# Tuning a minibinder against a Comamonas XRE family regulator

The target is an XRE family transcriptional regulator from Comamonas, or possibly one domain of it. Its site combines a helical surface, where hydrophobic side chains lie among lysines and polar residues, with a neighbouring loop.

Target sequence: MPKKSDSISKKAEEIQQKRYKFRAMQLQILINKYGSPKALAAAIGMSRSYVTSLLSRDIGECAARTIESTLDMRGFFGLPEVLPAHVLLMQSTYRDALEGLKGRELEQGFYRMRVQDLAKEYETVVQFGNAVGFNNGHYISLILGDYRPISELTRTRIELLPGRNEWFKPASVYADWETKKAA

Starting 64-residue minibinder: KKMKREEKVKKLKKALEFFAKRGYPFGKTYLEIFENAMKKGDESLDTLENSLKLQLEIIQFLKE

Modelled complex:
Amino acid sequence: MPKKSDSISKKAEEIQQKRYKFRAMQLQILINKYGSPKALAAAIGMSRSYVTSLLSRDIGECAARTIESTLDMRGFFGLPEVLPAHVLLMQSTYRDALEGLKGRELEQGFYRMRVQDLAKEYETVVQFGNAVGFNNGHYISLILGDYRPISELTRTRIELLPGRNEWFKPASVYADWETKKAA
Amino acid sequence: KKMKREEKVKKLKKALEFFAKRGYPFGKTYLEIFENAMKKGDESLDTLENSLKLQLEIIQFLKE
Repeated sequence: MPKKSDSISKKAEEIQQKRYKFRAMQLQILINKYGSPKALAAAIGMSRSYVTSLLSRDIGECAARTIESTLDMRGFFGLPEVLPAHVLLMQSTYRDALEGLKGRELEQGFYRMRVQDLAKEYETVVQFGNAVGFNNGHYISLILGDYRPISELTRTRIELLPGRNEWFKPASVYADWETKKAA
Repeated sequence: KKMKREEKVKKLKKALEFFAKRGYPFGKTYLEIFENAMKKGDESLDTLENSLKLQLEIIQFLKE
């Protein structure tokens, strides 16, 4: 039987492919709403060729977030809600790391802090990497050292760990902080 | 056999509420797309239903 870590890798890739398929369907719905790729492109301030390229390639988080933000369509491409920066900075645990960041940099900073906290539960970065289906700890080390962004696929690998399915959702983390504060 | 339009609309509204509770809320433009699909008819509603079913699969698969 495959190792549990191999199963996590296959499952995470399957989830990511379903996300790409979902986003492709949602983009077509937008094109139909606006009437054409050209009309959608005008609505989001992009070229027609940009929109046409999204029809033939995987729609990642950056493109999805940009379209959602421009059209005020939170959740349309299946991205979780991003809490306002001031809410994230109200919690002292992450304040020093996140203060001054905005947009994607704030999002990535938050994800990095979550990876740092989870890494503390493992004796080594290699053990953490293995648990989420990597053959070694190299990619985790690059994320922790701020040399690489943490991808949606890697976040999915982590969220497939027992008890971690909302590890990167800001609203769930904030709610947990609020519950502890009320005690 | 096709589901009645009214039942399909009710089902889709429940799906959107379910996603919002799981941290996948929707903005007002998304609601406009839902309302437009209701006006355009069964094919548009089927397309929206199929995409939301896939989103549900993603969320539930992640929780496994």

The binder meets this site mainly through helices 2 and 3. All structures and outcomes here are predictions from modelled interfaces, not measurements. Each candidate is made from the best design so far, called the reference, and compared with it. Mutations always refer to the binder.

## 1. Y24D and I58M

Do Y24D and I58M improve binding to the target? No, they make predicted binding worse. In the reference, loop residue Tyr24 rests on target Gly78, Leu79, Pro80 and Lys169, while Ile58 in helix 3 meets target Lys18 and Arg19. The candidate has no reliable pose, so lost packing is only a possible explanation.

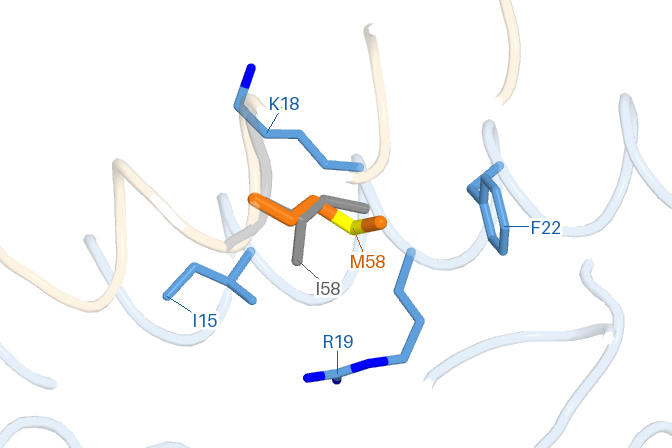
I58M near target Ile15, Lys18, Arg19 and Phe22, with the old side chain gray, the new one orange and target residues blue. In every panel, a dashed line is a polar contact in that particular model; the discussion ignores those that don't recur across predictions.

## 2. G27A, K28R and N50F

Can G27A, K28R and N50F be regarded as beneficial? No, they are predicted to be highly detrimental. The binder's Gly27 makes a backbone-to-backbone hydrogen bond with target Arg74, Lys28 has no steady partner, and Asn50 grazes target Met25. Added bulk might obstruct a close approach, but the candidate's placement is too uncertain to tell.

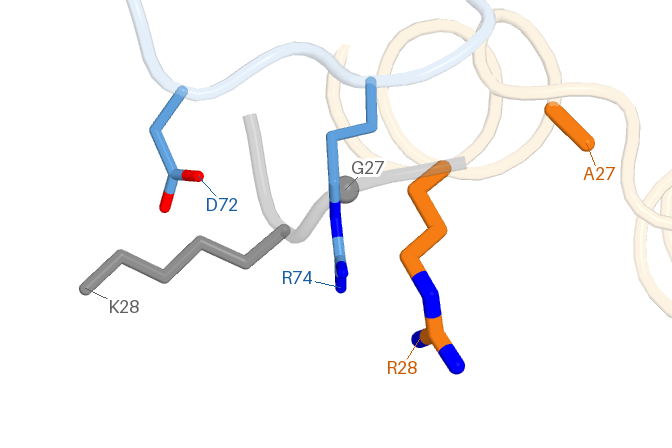
G27A and K28R laid onto the reference pose, near target Asp72 and Arg74.

## 3. Y24N and S51A

Could you tell me whether Y24N and S51A improve affinity? No, predicted affinity drops. Ser51 in helix 3 lies against target Phe22 and Met25 and hydrogen-bonds to Gln26. Alanine lacks its hydroxyl, and asparagine lacks Tyr24's ring. Either loss could matter, and no dependable pose emerges.

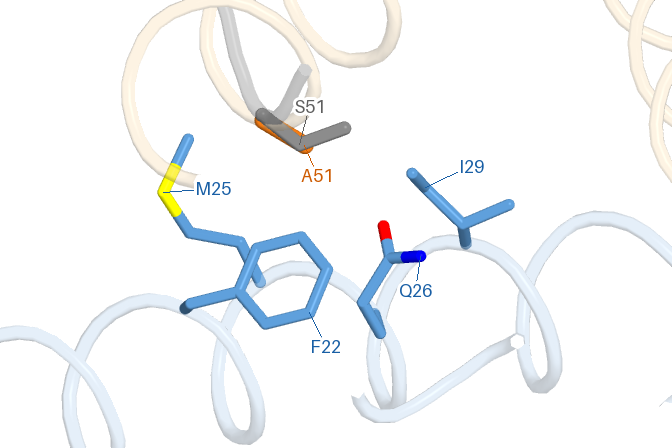
S51A near target Phe22, Met25, Gln26 and Ile29.

## 4. Y24G, L48G and E57M

Would you say Y24G, L48G and E57M raise binding? They don't; they lower predicted binding sharply, leaving no convincing pose. The binder gives up Tyr24's ring and the charge behind Glu57's salt bridge to target Lys18. Leu48 only brushes target Ile29, though glycine there may loosen helix 3.

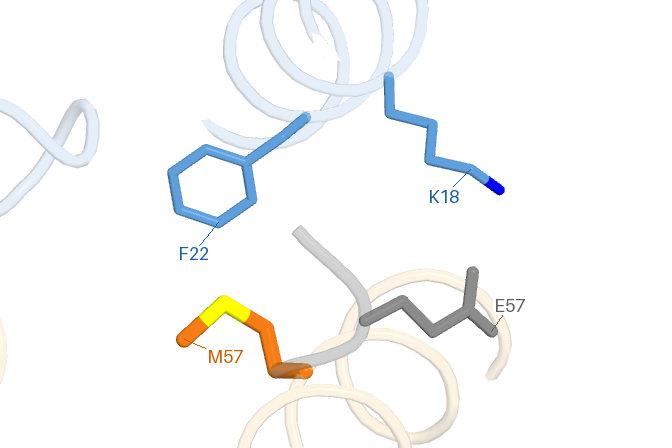
E57M laid onto the reference pose, near target Lys18 and Phe22.

## 5. F26Q

Does F26Q improve binding to the target? No, it's roughly neutral in the prediction. Phe26, early in helix 2, hardly reaches target Arg74, and glutamine finds no lasting partner. Binder Leu62 also loses contact with target Leu160. The ring seems to contribute little, and the reference stays.

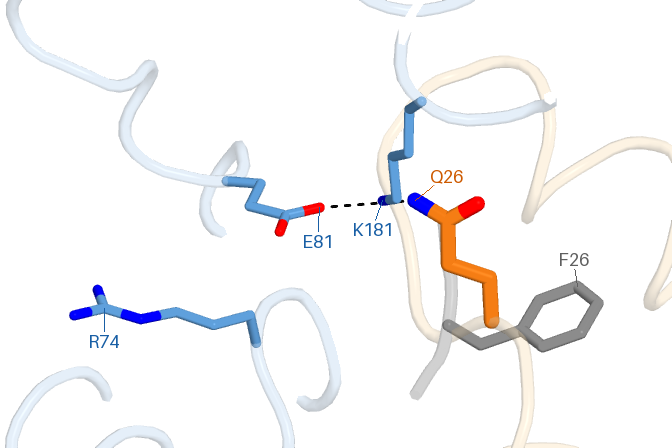
F26Q with target Arg74, Glu81 and Lys181.

## 6. S51G and E64M

Can S51G and E64M be regarded as beneficial? No, they are predicted to be detrimental. Glu64, the binder's last residue, only skims target Lys11. Glycine removes Ser51's means of bonding to target Gln26 and favors helices poorly. That is a plausible cause, but the mutations come together and the pose is uncertain.

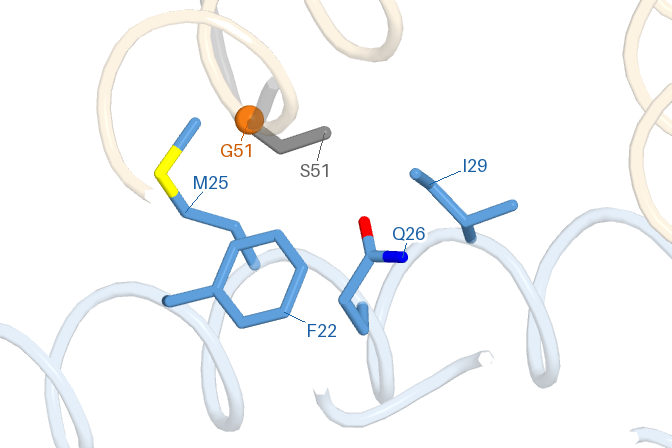
S51G near target Phe22, Met25, Gln26 and Ile29.

## 7. N36L and F61L

Could you tell me whether N36L and F61L improve affinity? Yes, predicted affinity improves. In helix 2, Asn36 has no steady contact, whereas Leu36 leans on target Lys33. In helix 3, Leu61 keeps phenylalanine's contacts with target Lys11, Ile15 and Lys18, adding Glu14 and a backbone hydrogen bond to Lys11.

Lysine's long hydrocarbon stem may suit leucine at both positions, although neither mutation is tested alone. Both carry forward into the new reference.

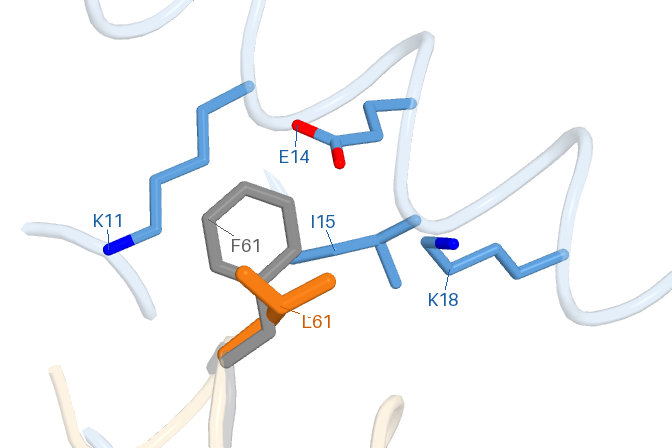
F61L near target Lys11, Glu14, Ile15 and Lys18.

## 8. F26Y, K40R and E57P

Would you say F26Y, K40R and E57P raise binding? They don't; predicted binding falls steeply. The binder's Phe26 and Lys40 only graze target Gly75 and Asn32, respectively. Proline cannot keep Glu57's salt bridge to target Lys18 and may distort helix 3, but there is no trustworthy pose to confirm this.

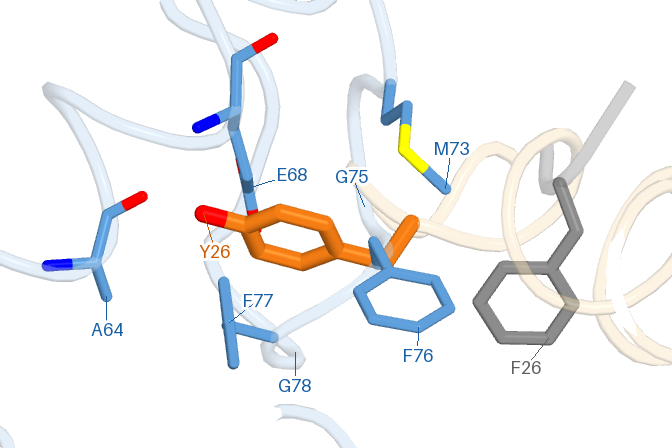
F26Y laid onto the reference pose, near target Met73, Gly75, Phe76 and Phe77.

## 9. F26P, K40Q and Q55G

Do F26P, K40Q and Q55G improve binding to the target? Yes, predicted binding improves. Pro26 settles against target Arg74, and Gln40 hydrogen-bonds to the backbone of target Asn32, each replacing a marginal contact. Gly55 keeps little of glutamine's packing against target Phe22. Elsewhere, binder Glu57 gains packing with target Lys18, while Ile33 loses it with target Lys33, and Leu61 with target Lys11 and Glu14.

Proline is generally comfortable in a helix's first turn, which may help here, but the gain belongs to the set. All three enter the reference.

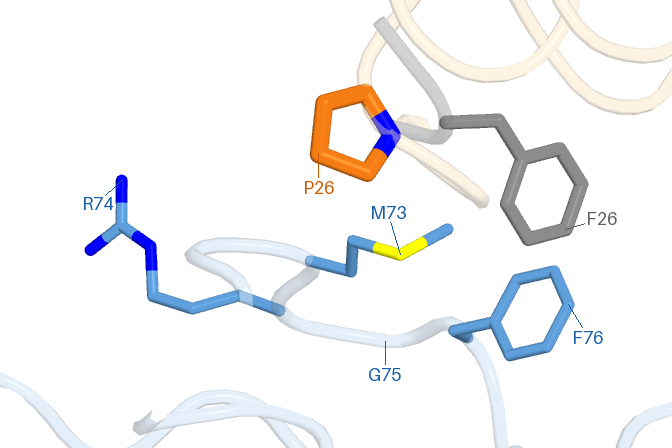
F26P near target Met73, Arg74, Gly75 and Phe76.

## 10. E64K

Can E64K be regarded as beneficial? No, it is predicted to be inconsequential. In this reference, binder Glu64 forms a salt bridge with target Lys11, while its replacement has no stable contact. A bridge from a mobile chain end may be worth little. The mutation is not kept.

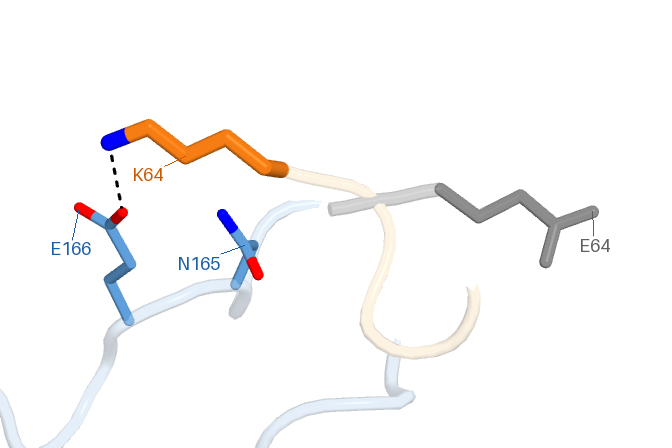
E64K with the old binder laid onto the new pose, near target Asn165 and Glu166.

## 11. Y24L and E32K

Could you tell me whether Y24L and E32K improve affinity? No, predicted affinity drops. Binder Tyr24 now lies against target Gly75 and Gly78, and Glu32 in helix 2 forms a salt bridge with target Lys33. Neither replacement holds a contact. Leucine may fit the flat glycine surface poorly, and lysine may be repelled by its like-charged neighbour.

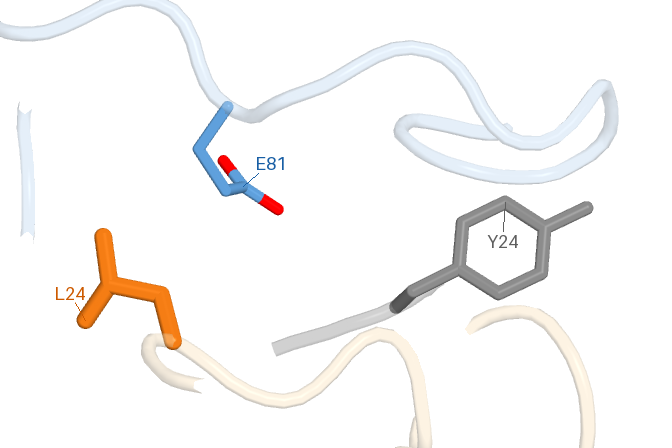
Y24L with the old binder laid onto the new pose, near target Glu81.

## 12. L48M, L54N and I58V

Would you say L48M, L54N and I58V raise binding? They don't; they lower predicted binding greatly. Binder Leu54 spans target Lys18, Lys21, Phe22 and Met25, but asparagine keeps only Lys21 and Phe22. The shorter Val58 loses target Phe22, and binder Glu32 loses its salt bridge.

Met48 gains packing with target Ile29, as does Asn50 with target Met25. These gains apparently cannot offset the losses, which include much of helix 3's hydrophobic centre.

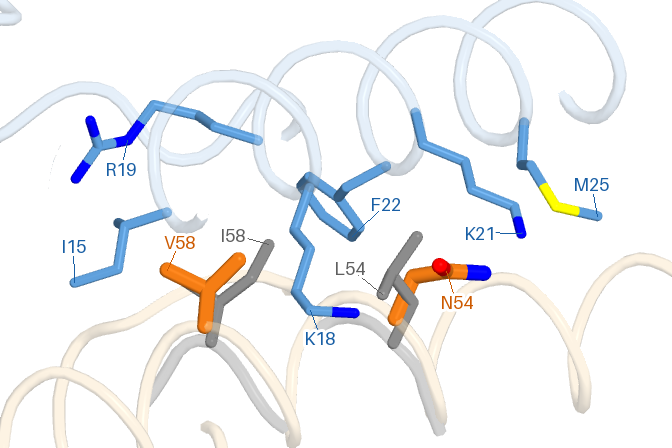
L54N and I58V near target Ile15, Lys18, Arg19, Lys21, Phe22 and Met25.

## 13. Y30F, E32A and E57K

Do Y30F, E32A and E57K improve binding to the target? No, they make predicted binding far worse. Binder Tyr30 touches target Phe76 and hydrogen-bonds to Gln26, and phenylalanine lacks its hydroxyl. The other mutations remove the acidic partners of target Lys33 and Lys18. Poorer charge matching is a reasonable inference, though the candidate cannot be placed reliably.

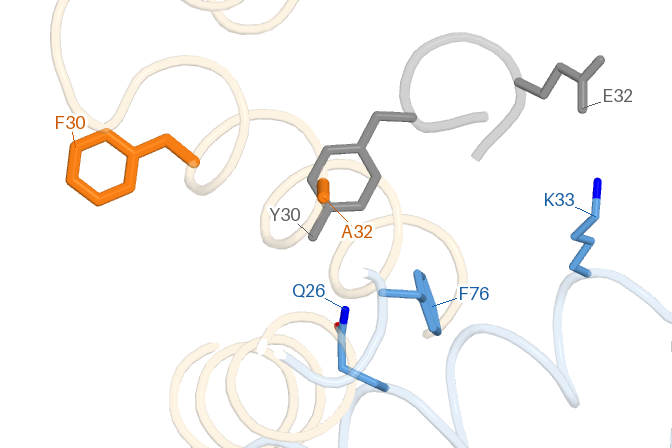
Y30F and E32A laid onto the reference pose, near target Gln26, Lys33 and Phe76.

## 14. Y24A

Can Y24A be regarded as beneficial? No, it is predicted to be severely detrimental, and no credible pose remains. A methyl group probably cannot cover target Gly75 and Gly78 as the ring does. This lone mutation isolates Tyr24's importance and agrees with every earlier candidate that replaces it.

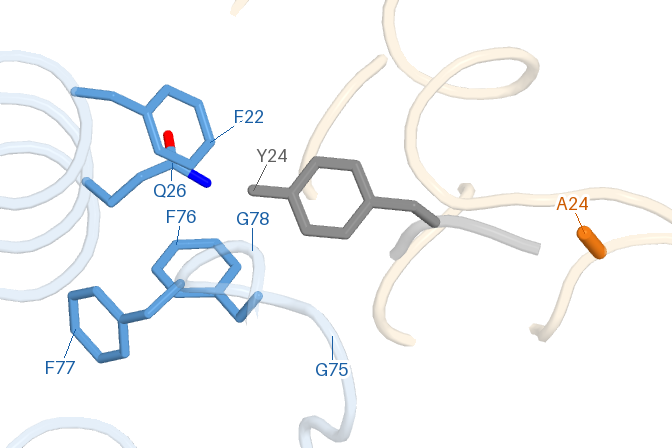
Y24A laid onto the reference pose, near target Gly75, Phe76, Phe77 and Gly78.

## 15. S51Y

Could you tell me whether S51Y improves affinity? No, predicted affinity drops sharply. Binder Ser51 nestles against target Met25 and bonds to Gln26. Tyrosine has a hydroxyl too, but is probably too large, though its pose is unresolved. Together with the alanine and glycine candidates, this suggests a position that prefers something both small and polar.

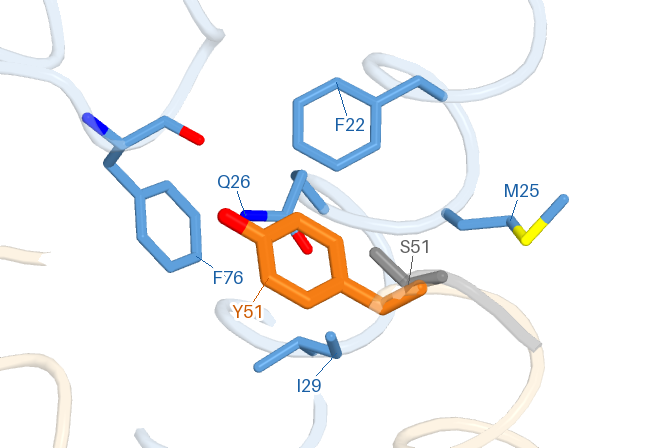
S51Y laid onto the reference pose, near target Phe22, Met25, Gln26, Ile29 and Phe76.

## 16. E32W, I33V and L36V

Would you say E32W, I33V and L36V raise binding? They don't; they lower predicted binding. Trp32 trades the salt bridge for packing against target Lys33 and Met73. Val33 keeps target Ile29 but loses Phe76, while Val36 still meets target Lys33. Binder Leu61 regains packing with target Lys11, and Glu57 loses it with target Lys18. The missing charge and shorter reach may outweigh the additions.

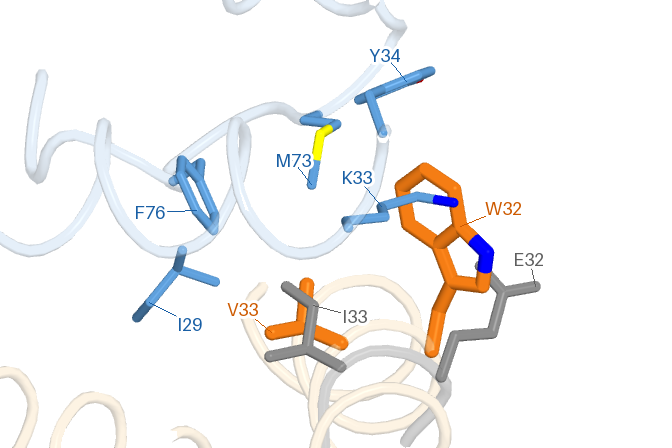
I33V and E32W near target Ile29, Lys33, Tyr34, Met73 and Phe76.

## 17. T29Y

Does T29Y improve binding to the target? Yes, predicted binding improves greatly. Thr29 in helix 2 touches only target Met73. Tyrosine also reaches target Arg74 and Phe76 and hydrogen-bonds to Arg74's backbone, so its larger surface seems to suit this loop. Binder Pro25 gains contact with target Gly75, while target Asn32 gains packing from binder Gln40 and a hydrogen bond from Ser44. The mutation is kept.

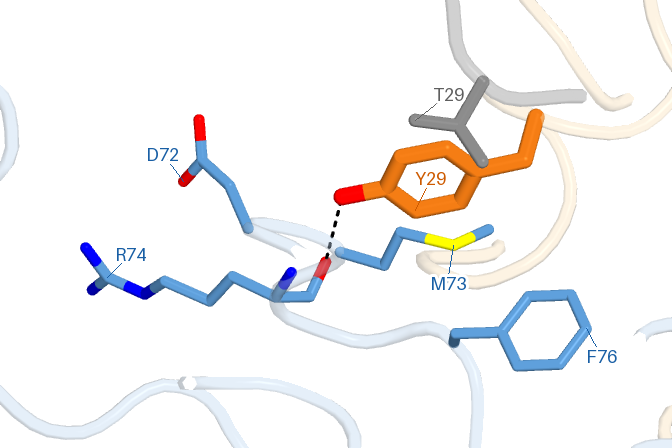
T29Y near target Asp72, Met73, Arg74 and Phe76.

## What this target wants

The best design is candidate 17, carrying F26P, T29Y, N36L, K40Q, Q55G and F61L. Its predicted binding is far better than the starting design's, and its interface is modelled with confidence.

Final sequence: KKMKREEKVKKLKKALEFFAKRGYPPGKYYLEIFELAMKQGDESLDTLENSLKLGLEIIQLLKE

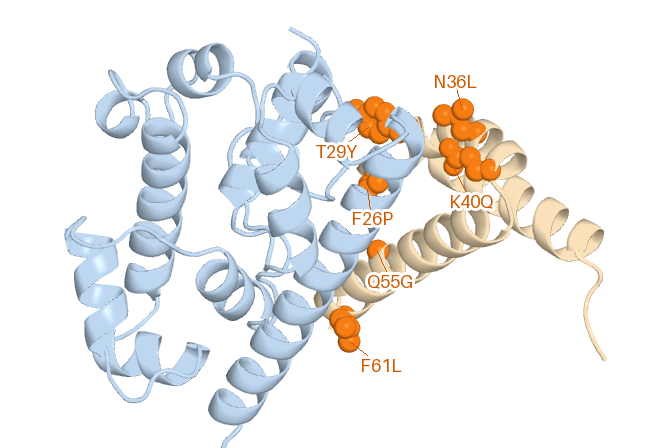
The final complex, with the target pale blue, the binder pale orange and side chains changed from the start as orange spheres.

Beside the target's loop, the predictions favor tyrosines at binder positions 24 and 29, both supported by single mutations, although Tyr24 is not among the final model's steady contacts. Facing target Gln26, they favor a small, polar Ser51.

Combined mutations give less direct support for the rest. The predictions favor aliphatic side chains at binder positions 33, 36, 54, 58 and 61, and glutamates at 32 and 57 opposite target Lys33 and Lys18. Pro26 and the hydrogen-bonding Tyr30 and Gln40 complete the favored binder surface, while position 64 tolerates charge reversal.

The changes to avoid, by these predictions, are removing the ring at 24, adding bulk at 51, making the hydrophobic face smaller or more polar, discarding the paired glutamates, and placing proline within helix 3.